Target, the ribosomal processing cysteine protease Prp from Tissierellia (possibly one domain of it): MTDIYIFKKKDLYYGFEMDGHADFSKENDILCASLSILSMNTPNSIEKICSIDSKDLNLEVRDGYLKMMIDIEKFDETKIRDIQTIIKTFEVGIISLKEVYNKYIEIYYKEV
Starting binder, a 92-residue minibinder: SSFLKQYLKSFKKVKKLVKKEFKELEKDGDDDELDKEYDDFMKAADKLEKLLEKVLKNGENEELSEELVERGMTVATKLQRLVIMFGKKKKS

Prp trims a ribosomal protein, bL27, in some bacteria. Every structure and every change in binding described here comes from computer prediction; nothing has been tested at the bench.

The site on the target is mostly helical. Its greasy center is formed by Ile30, Leu31, Ala33, Ile37, Leu38 and Met40, with Leu97 and Val100 on a neighboring helix and Val61 and Leu66 on strands. Charged residues lie around it: Lys26, Asp29, Lys48, Arg62 and Asp63. Tyr101 sits in a loop.

The binder addresses this surface with two helices. On its helix 1, Phe3 reaches target Met40, Pro43, Asn44, Leu59 and Val61, while Tyr7, Phe11 and Val14 cover Ile37. On its helix 3, Leu79 meets target Ser34 and Ile37, Val83 meets Leu97 and Tyr101, and the backbones of Val83 and Gly87 hydrogen-bond to Tyr101. Between these helices, binder Glu60 forms a salt bridge with target Lys48.

The first mutant carries p.Gly87Ala. Gly87 lies near the end of binder helix 3, where its backbone hydrogen-bonds to target Tyr101. The complex between the target and this variant is predicted to be far weaker than that of the best design so far, which stays unchanged. Ala87 still touches Tyr101, but the hydrogen bond is gone. Losing that polar link probably costs more than a methyl group returns.

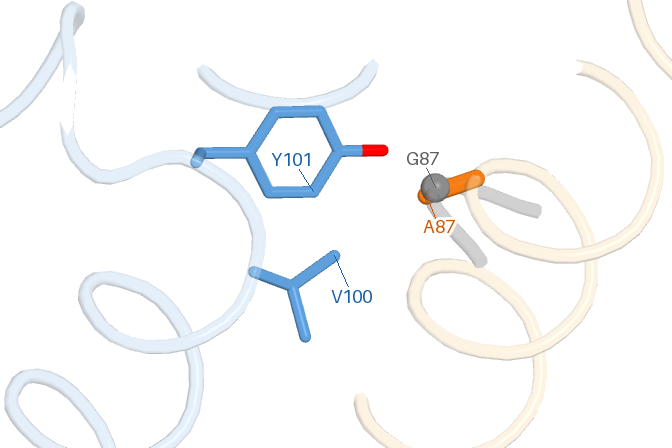
p.Gly87Ala beside target Val100 and Tyr101, with the old side chain in gray, the new one in orange and target residues in blue. Dashes in these pictures mark polar contacts in a single prediction; the discussion ignores those that don't recur across predictions.

The next mutant is p.Leu17Phe/p.Glu60Lys. Leu17, on binder helix 1, rests against target Asp29 and Ile30; Glu60, in a loop, pairs with target Lys48. Carrying both mutations, the binder is expected to attach far less firmly, so neither is kept. Phe17 now meets target Phe24 and Asp29 but not Ile30, and Lys60 faces Lys48 with the same positive charge. That repulsion is a likely contributor, though the pair cannot show how much each mutation matters.

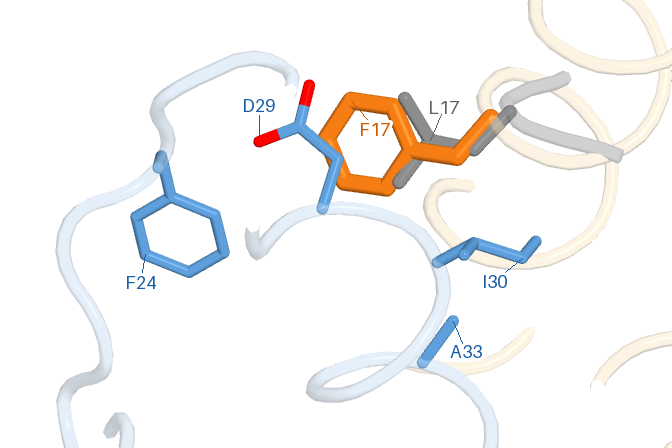
p.Leu17Phe near target Phe24, Asp29, Ile30 and Ala33.

Now p.Val83Met, in the middle of the helix 3 contact surface. Val83 touches target Leu97 and Tyr101, and its backbone hydrogen-bonds to Tyr101. The mutant's predicted affinity rises above that of the best design so far, and Met83 is carried forward. The backbone bond remains, and the new side chain reaches target Ile30, Leu31 and Ser34 while giving up Leu97. A longer, flexible, greasy side chain probably fills this part of the site better.

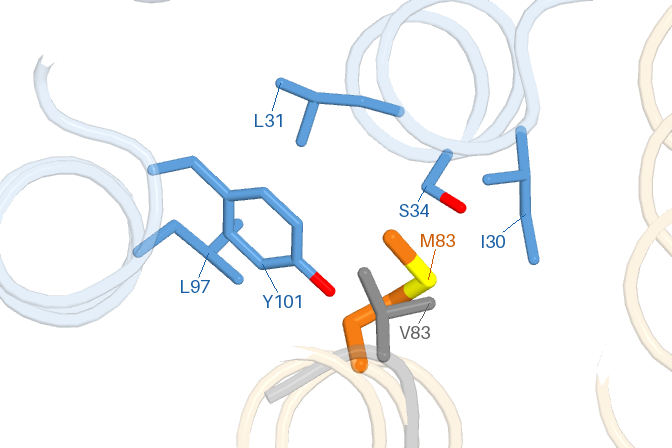
p.Val83Met among target Ile30, Leu31, Ser34, Leu97 and Tyr101.

On that background comes p.Met73Ile/p.Ile84Thr, both on binder helix 3. Met73 lightly contacts target Asn41, Ser45 and Ile49; Ile84 lightly contacts Ser96, Leu97 and Val100. The complex with this variant is predicted to be about as tight as the best design so far, and the mutations are not adopted. The backbone of residue 73 gains a hydrogen bond to target Asn41, while Thr84 keeps only slight contact with Leu97 and Val100. Small gains and losses may offset each other, but the pair leaves that open.

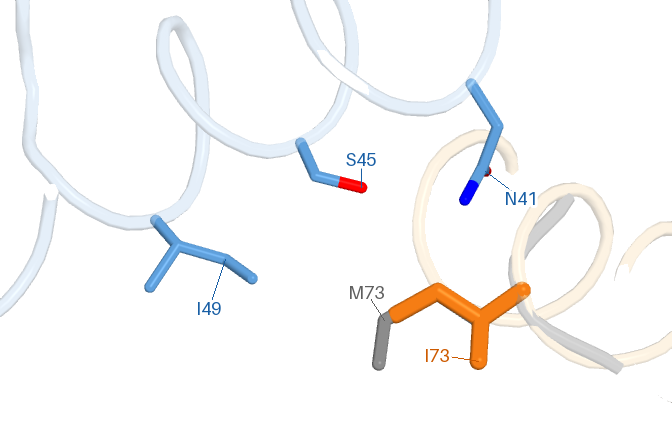
p.Met73Ile near target Asn41, Ser45 and Ile49.

p.Lys88Gln follows, near the end of binder helix 3, where Lys88 lies against target Val100. Carrying it, the binder is expected to hold the target with about equal firmness, and Lys88 stays. Gln88 makes only slight contact with Val100. Since the positive charge has no acidic partner on the target here, its loss probably matters little.

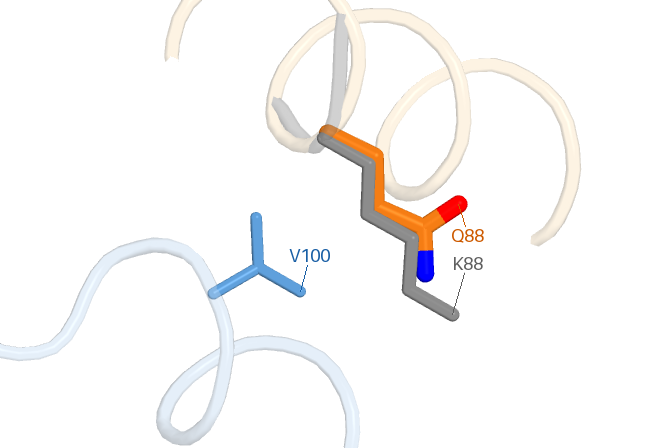
p.Lys88Gln beside target Val100.

The next mutant, p.Tyr7His/p.Lys91Arg, changes both binding helices. Tyr7 on helix 1 covers target Ile37 and Met40; the Lys91 side chain on helix 3 hydrogen-bonds to the backbone of target Val100. The variant's predicted affinity sinks below that of the best design so far, and both mutations are dropped. His7 retains Met40 but not Ile37, and Arg91 has only light contacts with target Glu99, Val100 and Asn102, without the hydrogen bond. The smaller, more polar His7 may suit the greasy surface less well, but the lost bond at position 91 is an equally open explanation.

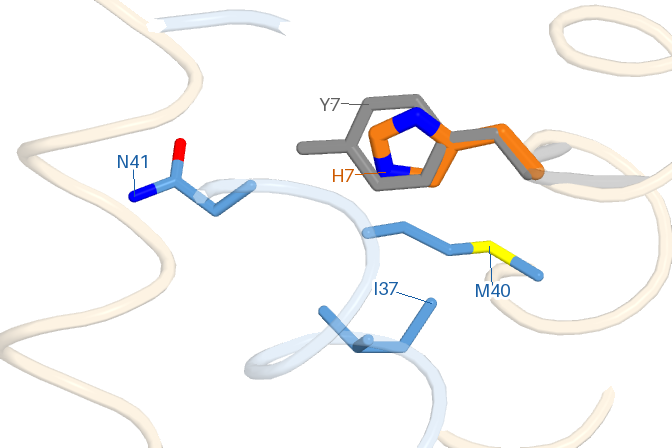
p.Tyr7His near target Ile37, Met40 and Asn41.

In p.Ser65Trp/p.Ala76Ile, two small residues on binder helix 3 become bulky. Ser65 touches target Lys48, and Ala76 touches Asn41. The complex with this variant is predicted to be weaker than the best design so far, which remains as it was. Trp65 adds target Glu47 to its Lys48 contact, and Ile76 adds Ile37 and Leu38. Yet Val14, Leu68 and Gln80 of the binder each lose a contact elsewhere. Extra bulk may disturb the surrounding fit, though the two sites are not separated.

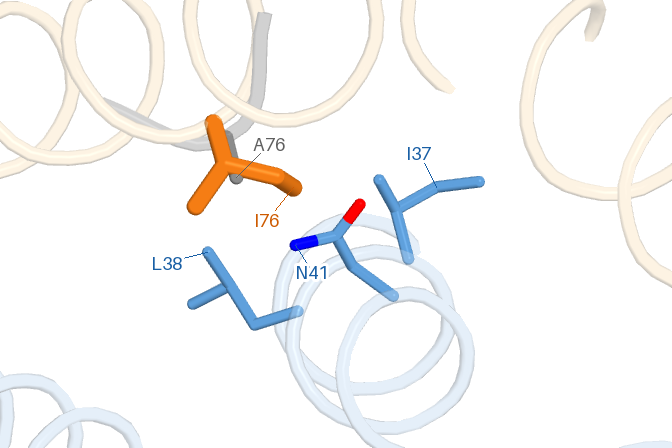
p.Ala76Ile near target Ile37, Leu38 and Asn41.

Next is p.Phe3Asn/p.Phe11Leu, on binder helix 1. Phe3 spans target Met40, Pro43, Asn44, Leu59 and Val61; Phe11 rests on Ile37. Carrying both mutations, the binder is expected to attach about as firmly as before, and they are not taken up. Asn3 keeps only Leu59 from the earlier set, whereas Leu11 stays on Ile37. The broad loss around residue 3 would suggest a penalty, so the contacts do not explain this level result.

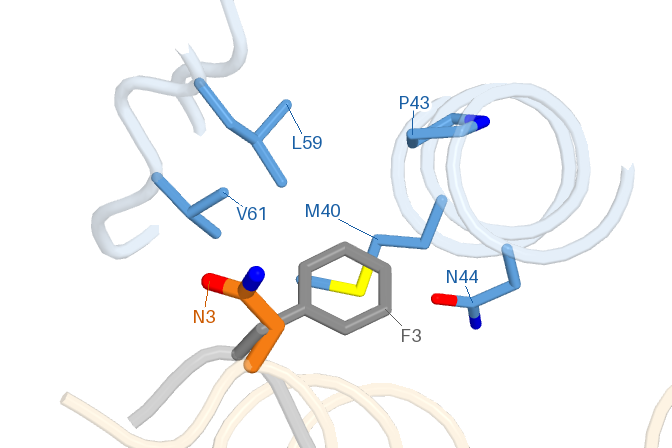
p.Phe3Asn near target Met40, Pro43, Asn44, Leu59 and Val61.

The mutant p.Gln6Ile/p.Gly87Ala returns to the glycine and adds a change on binder helix 1. Gln6 touches target Met40 and Val61, while the backbone of Gly87 bonds to Tyr101. The variant's affinity is predicted to fall below that of the best design so far, so both residues revert. Ile6 keeps its contacts and adds target Arg62; Ala87 touches Val100 and Tyr101 but again lacks the hydrogen bond. That missing bond probably contributes, as it may in p.Gly87Ala alone, while the effect of Ile6 remains hidden.

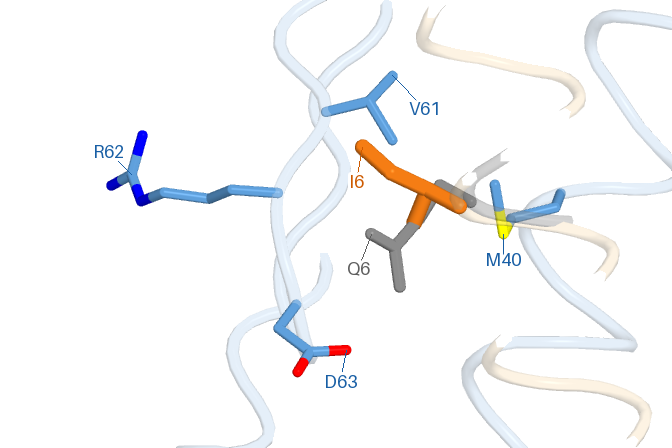
p.Gln6Ile near target Met40, Val61, Arg62 and Asp63.

p.Lys13Ile/p.Ile84Pro comes next. Lys13 on binder helix 1 grazes target Ala33, and Ile84 on helix 3 grazes Ser96, Leu97 and Val100. The complex with this variant is predicted to be weaker than the best design so far, and neither mutation is kept. Ile13 still only grazes Ala33, while Pro84 contacts Leu97 alone. Proline generally fits poorly inside a helix, which may be part of the cause, but Lys13 changes too.

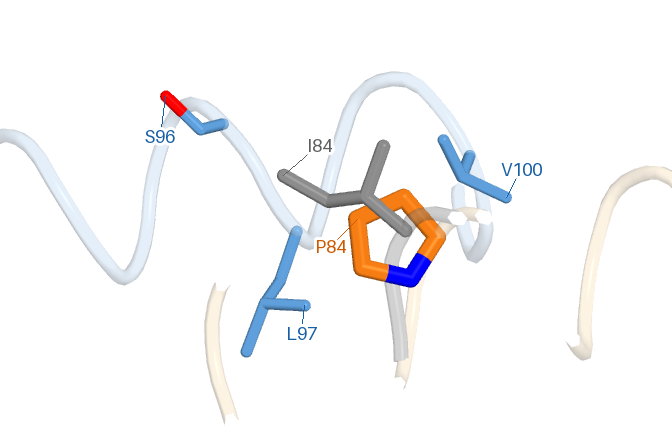
p.Ile84Pro near target Ser96, Leu97 and Val100.

A single mutation, p.Phe11Ala, then removes the ring that lies against target Ile37 from binder helix 1. Carrying it, the binder is expected to attach about as firmly as the best design so far, which keeps Phe11. Ala11 has only faint contact with Ile37, but binder Ser10 now touches that residue and Gln6 reaches Arg62. These neighboring contacts may make up for the missing ring.

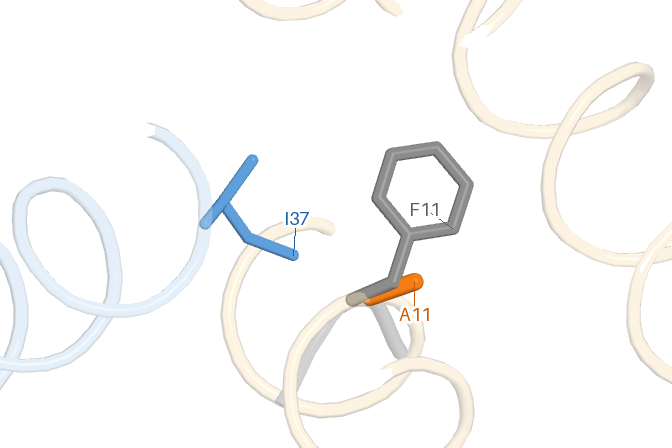
p.Phe11Ala beside target Ile37.

p.Glu24Lys reverses a charge at a position on binder helix 1 that has no steady contact with the target. The variant's predicted affinity stays about level with the best design so far, and Glu24 is retained. Lys24 has no steady contact either, which probably explains why even a reversed charge has little effect.

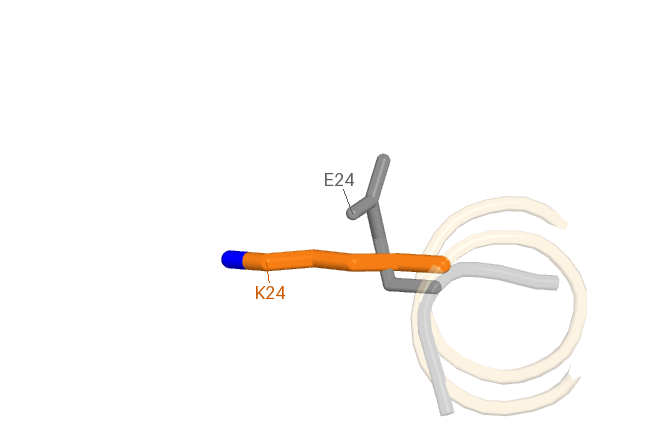
p.Glu24Lys, with no target residue close enough to be drawn.

Next comes p.Leu51Val/p.Gln80Val. Leu51, on binder helix 2, has no steady contact with the target; Gln80, on helix 3, touches target Gly93. The complex with this variant is predicted to be tighter than the best design so far, and both mutations are carried forward. Val51 still makes no steady contact, while Val80 meets target Leu38 and Leu97. Replacing a polar side chain with a greasy one beside two leucines is a plausible reason, but Val51 has not been tested apart from it.

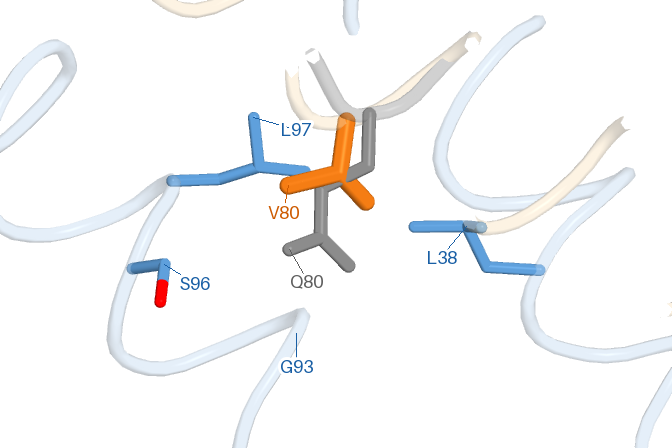
p.Gln80Val near target Leu38, Gly93, Ser96 and Leu97.

p.Leu79Ala now shortens the neighboring side chain on binder helix 3, which covers target Ser34 and Ile37. Carrying it, the binder is expected to attach far less firmly, and Leu79 stays. Ala79 has no steady contact with the target, and binder Val14 also loses Ser34. The loss of greasy bulk over Ile37 is the likely reason.

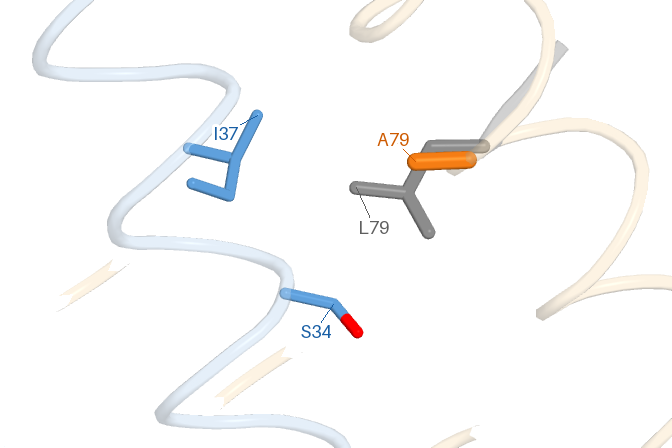
p.Leu79Ala near target Ser34 and Ile37.

In p.Phe11Val/p.Ala76Ser, Phe11 on binder helix 1 lies on target Ile37, and Ala76 on helix 3 lightly meets Leu38 and Asn41. The variant's predicted affinity rises above that of the best design so far, and both mutations are adopted. Val11 remains on Ile37, and Ser76 adds only a light touch to the same residue. Meanwhile Tyr7 loses Ile37 and Val14 loses Ser34, so the contacts do not account for the gain.

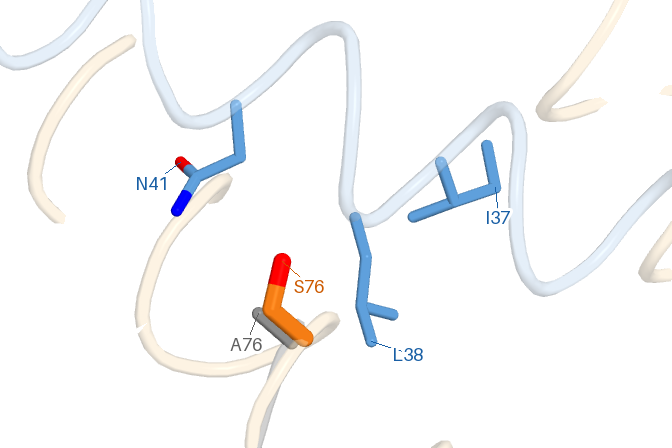
p.Ala76Ser near target Ile37, Leu38 and Asn41.

The mutant p.Ser10Thr/p.Val18Ala makes two small changes on binder helix 1. Ser10 lightly touches target Ser36, Ile37 and Met40; Val18 lightly touches Ile30. The complex with this variant is predicted to be about as tight as the best design so far, so neither mutation is kept. Thr10 sits more closely on Ser36 and Ile37, while Ala18 still only brushes Ile30. Such modest changes in size probably shift little overall.

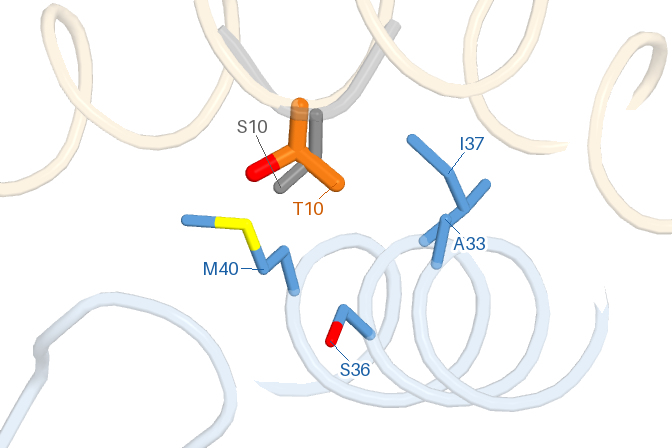
p.Ser10Thr near target Ala33, Ser36, Ile37 and Met40.

The best design overall therefore combines Val11, Val51, Ser76, Val80 and Met83, and its predicted binding is far stronger than that of the starting binder.

Final binder: SSFLKQYLKSVKKVKKLVKKEFKELEKDGDDDELDKEYDDFMKAADKLEKVLEKVLKNGENEELSEELVERGMTVSTKLVRLMIMFGKKKKS

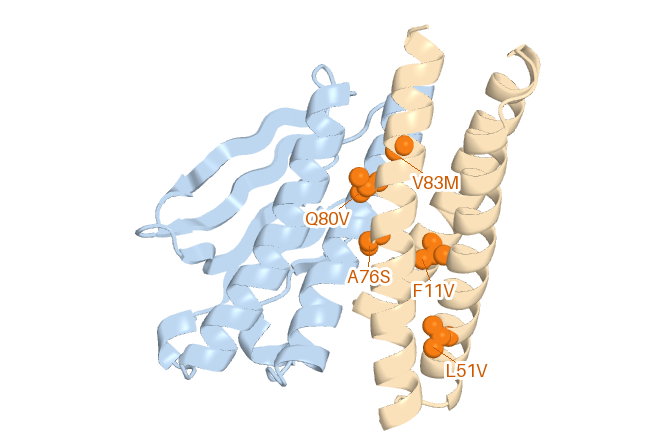
The whole final complex, with the target in pale blue, the binder in pale orange and the side chains that differ from the start as orange spheres.

What this target wants, as far as the predictions go, is a greasy helix 3 set against its helices. Leu79 is the clearest anchor, since cutting it to alanine alone is strongly disfavored. Position 83 favors the long, greasy methionine, which reaches target Ile30, Leu31 and Ser34. Valine at 80 suits target Leu38 and Leu97, although its benefit is known only together with Val51. Gly87 should stay: alanine does worse both alone and alongside Ile6, each time without the backbone bond to Tyr101.

Helix 1 appears more forgiving. Position 11 accepts alanine with little change, and valine there belongs to a favored pair whose credit cannot be divided with Ser76. Tyr7 and Lys91 are sensibly kept, though they were changed only together. Near target Lys48, an acidic residue such as Glu60 makes chemical sense and a lysine is best avoided, with the caution that Leu17 changed at the same time. The predictions also give reason to be wary of proline at 84 and of added bulk at 65 and 76, again from paired mutations. Positions such as 24, which lack steady contact with the target, offer little to gain from a change of charge.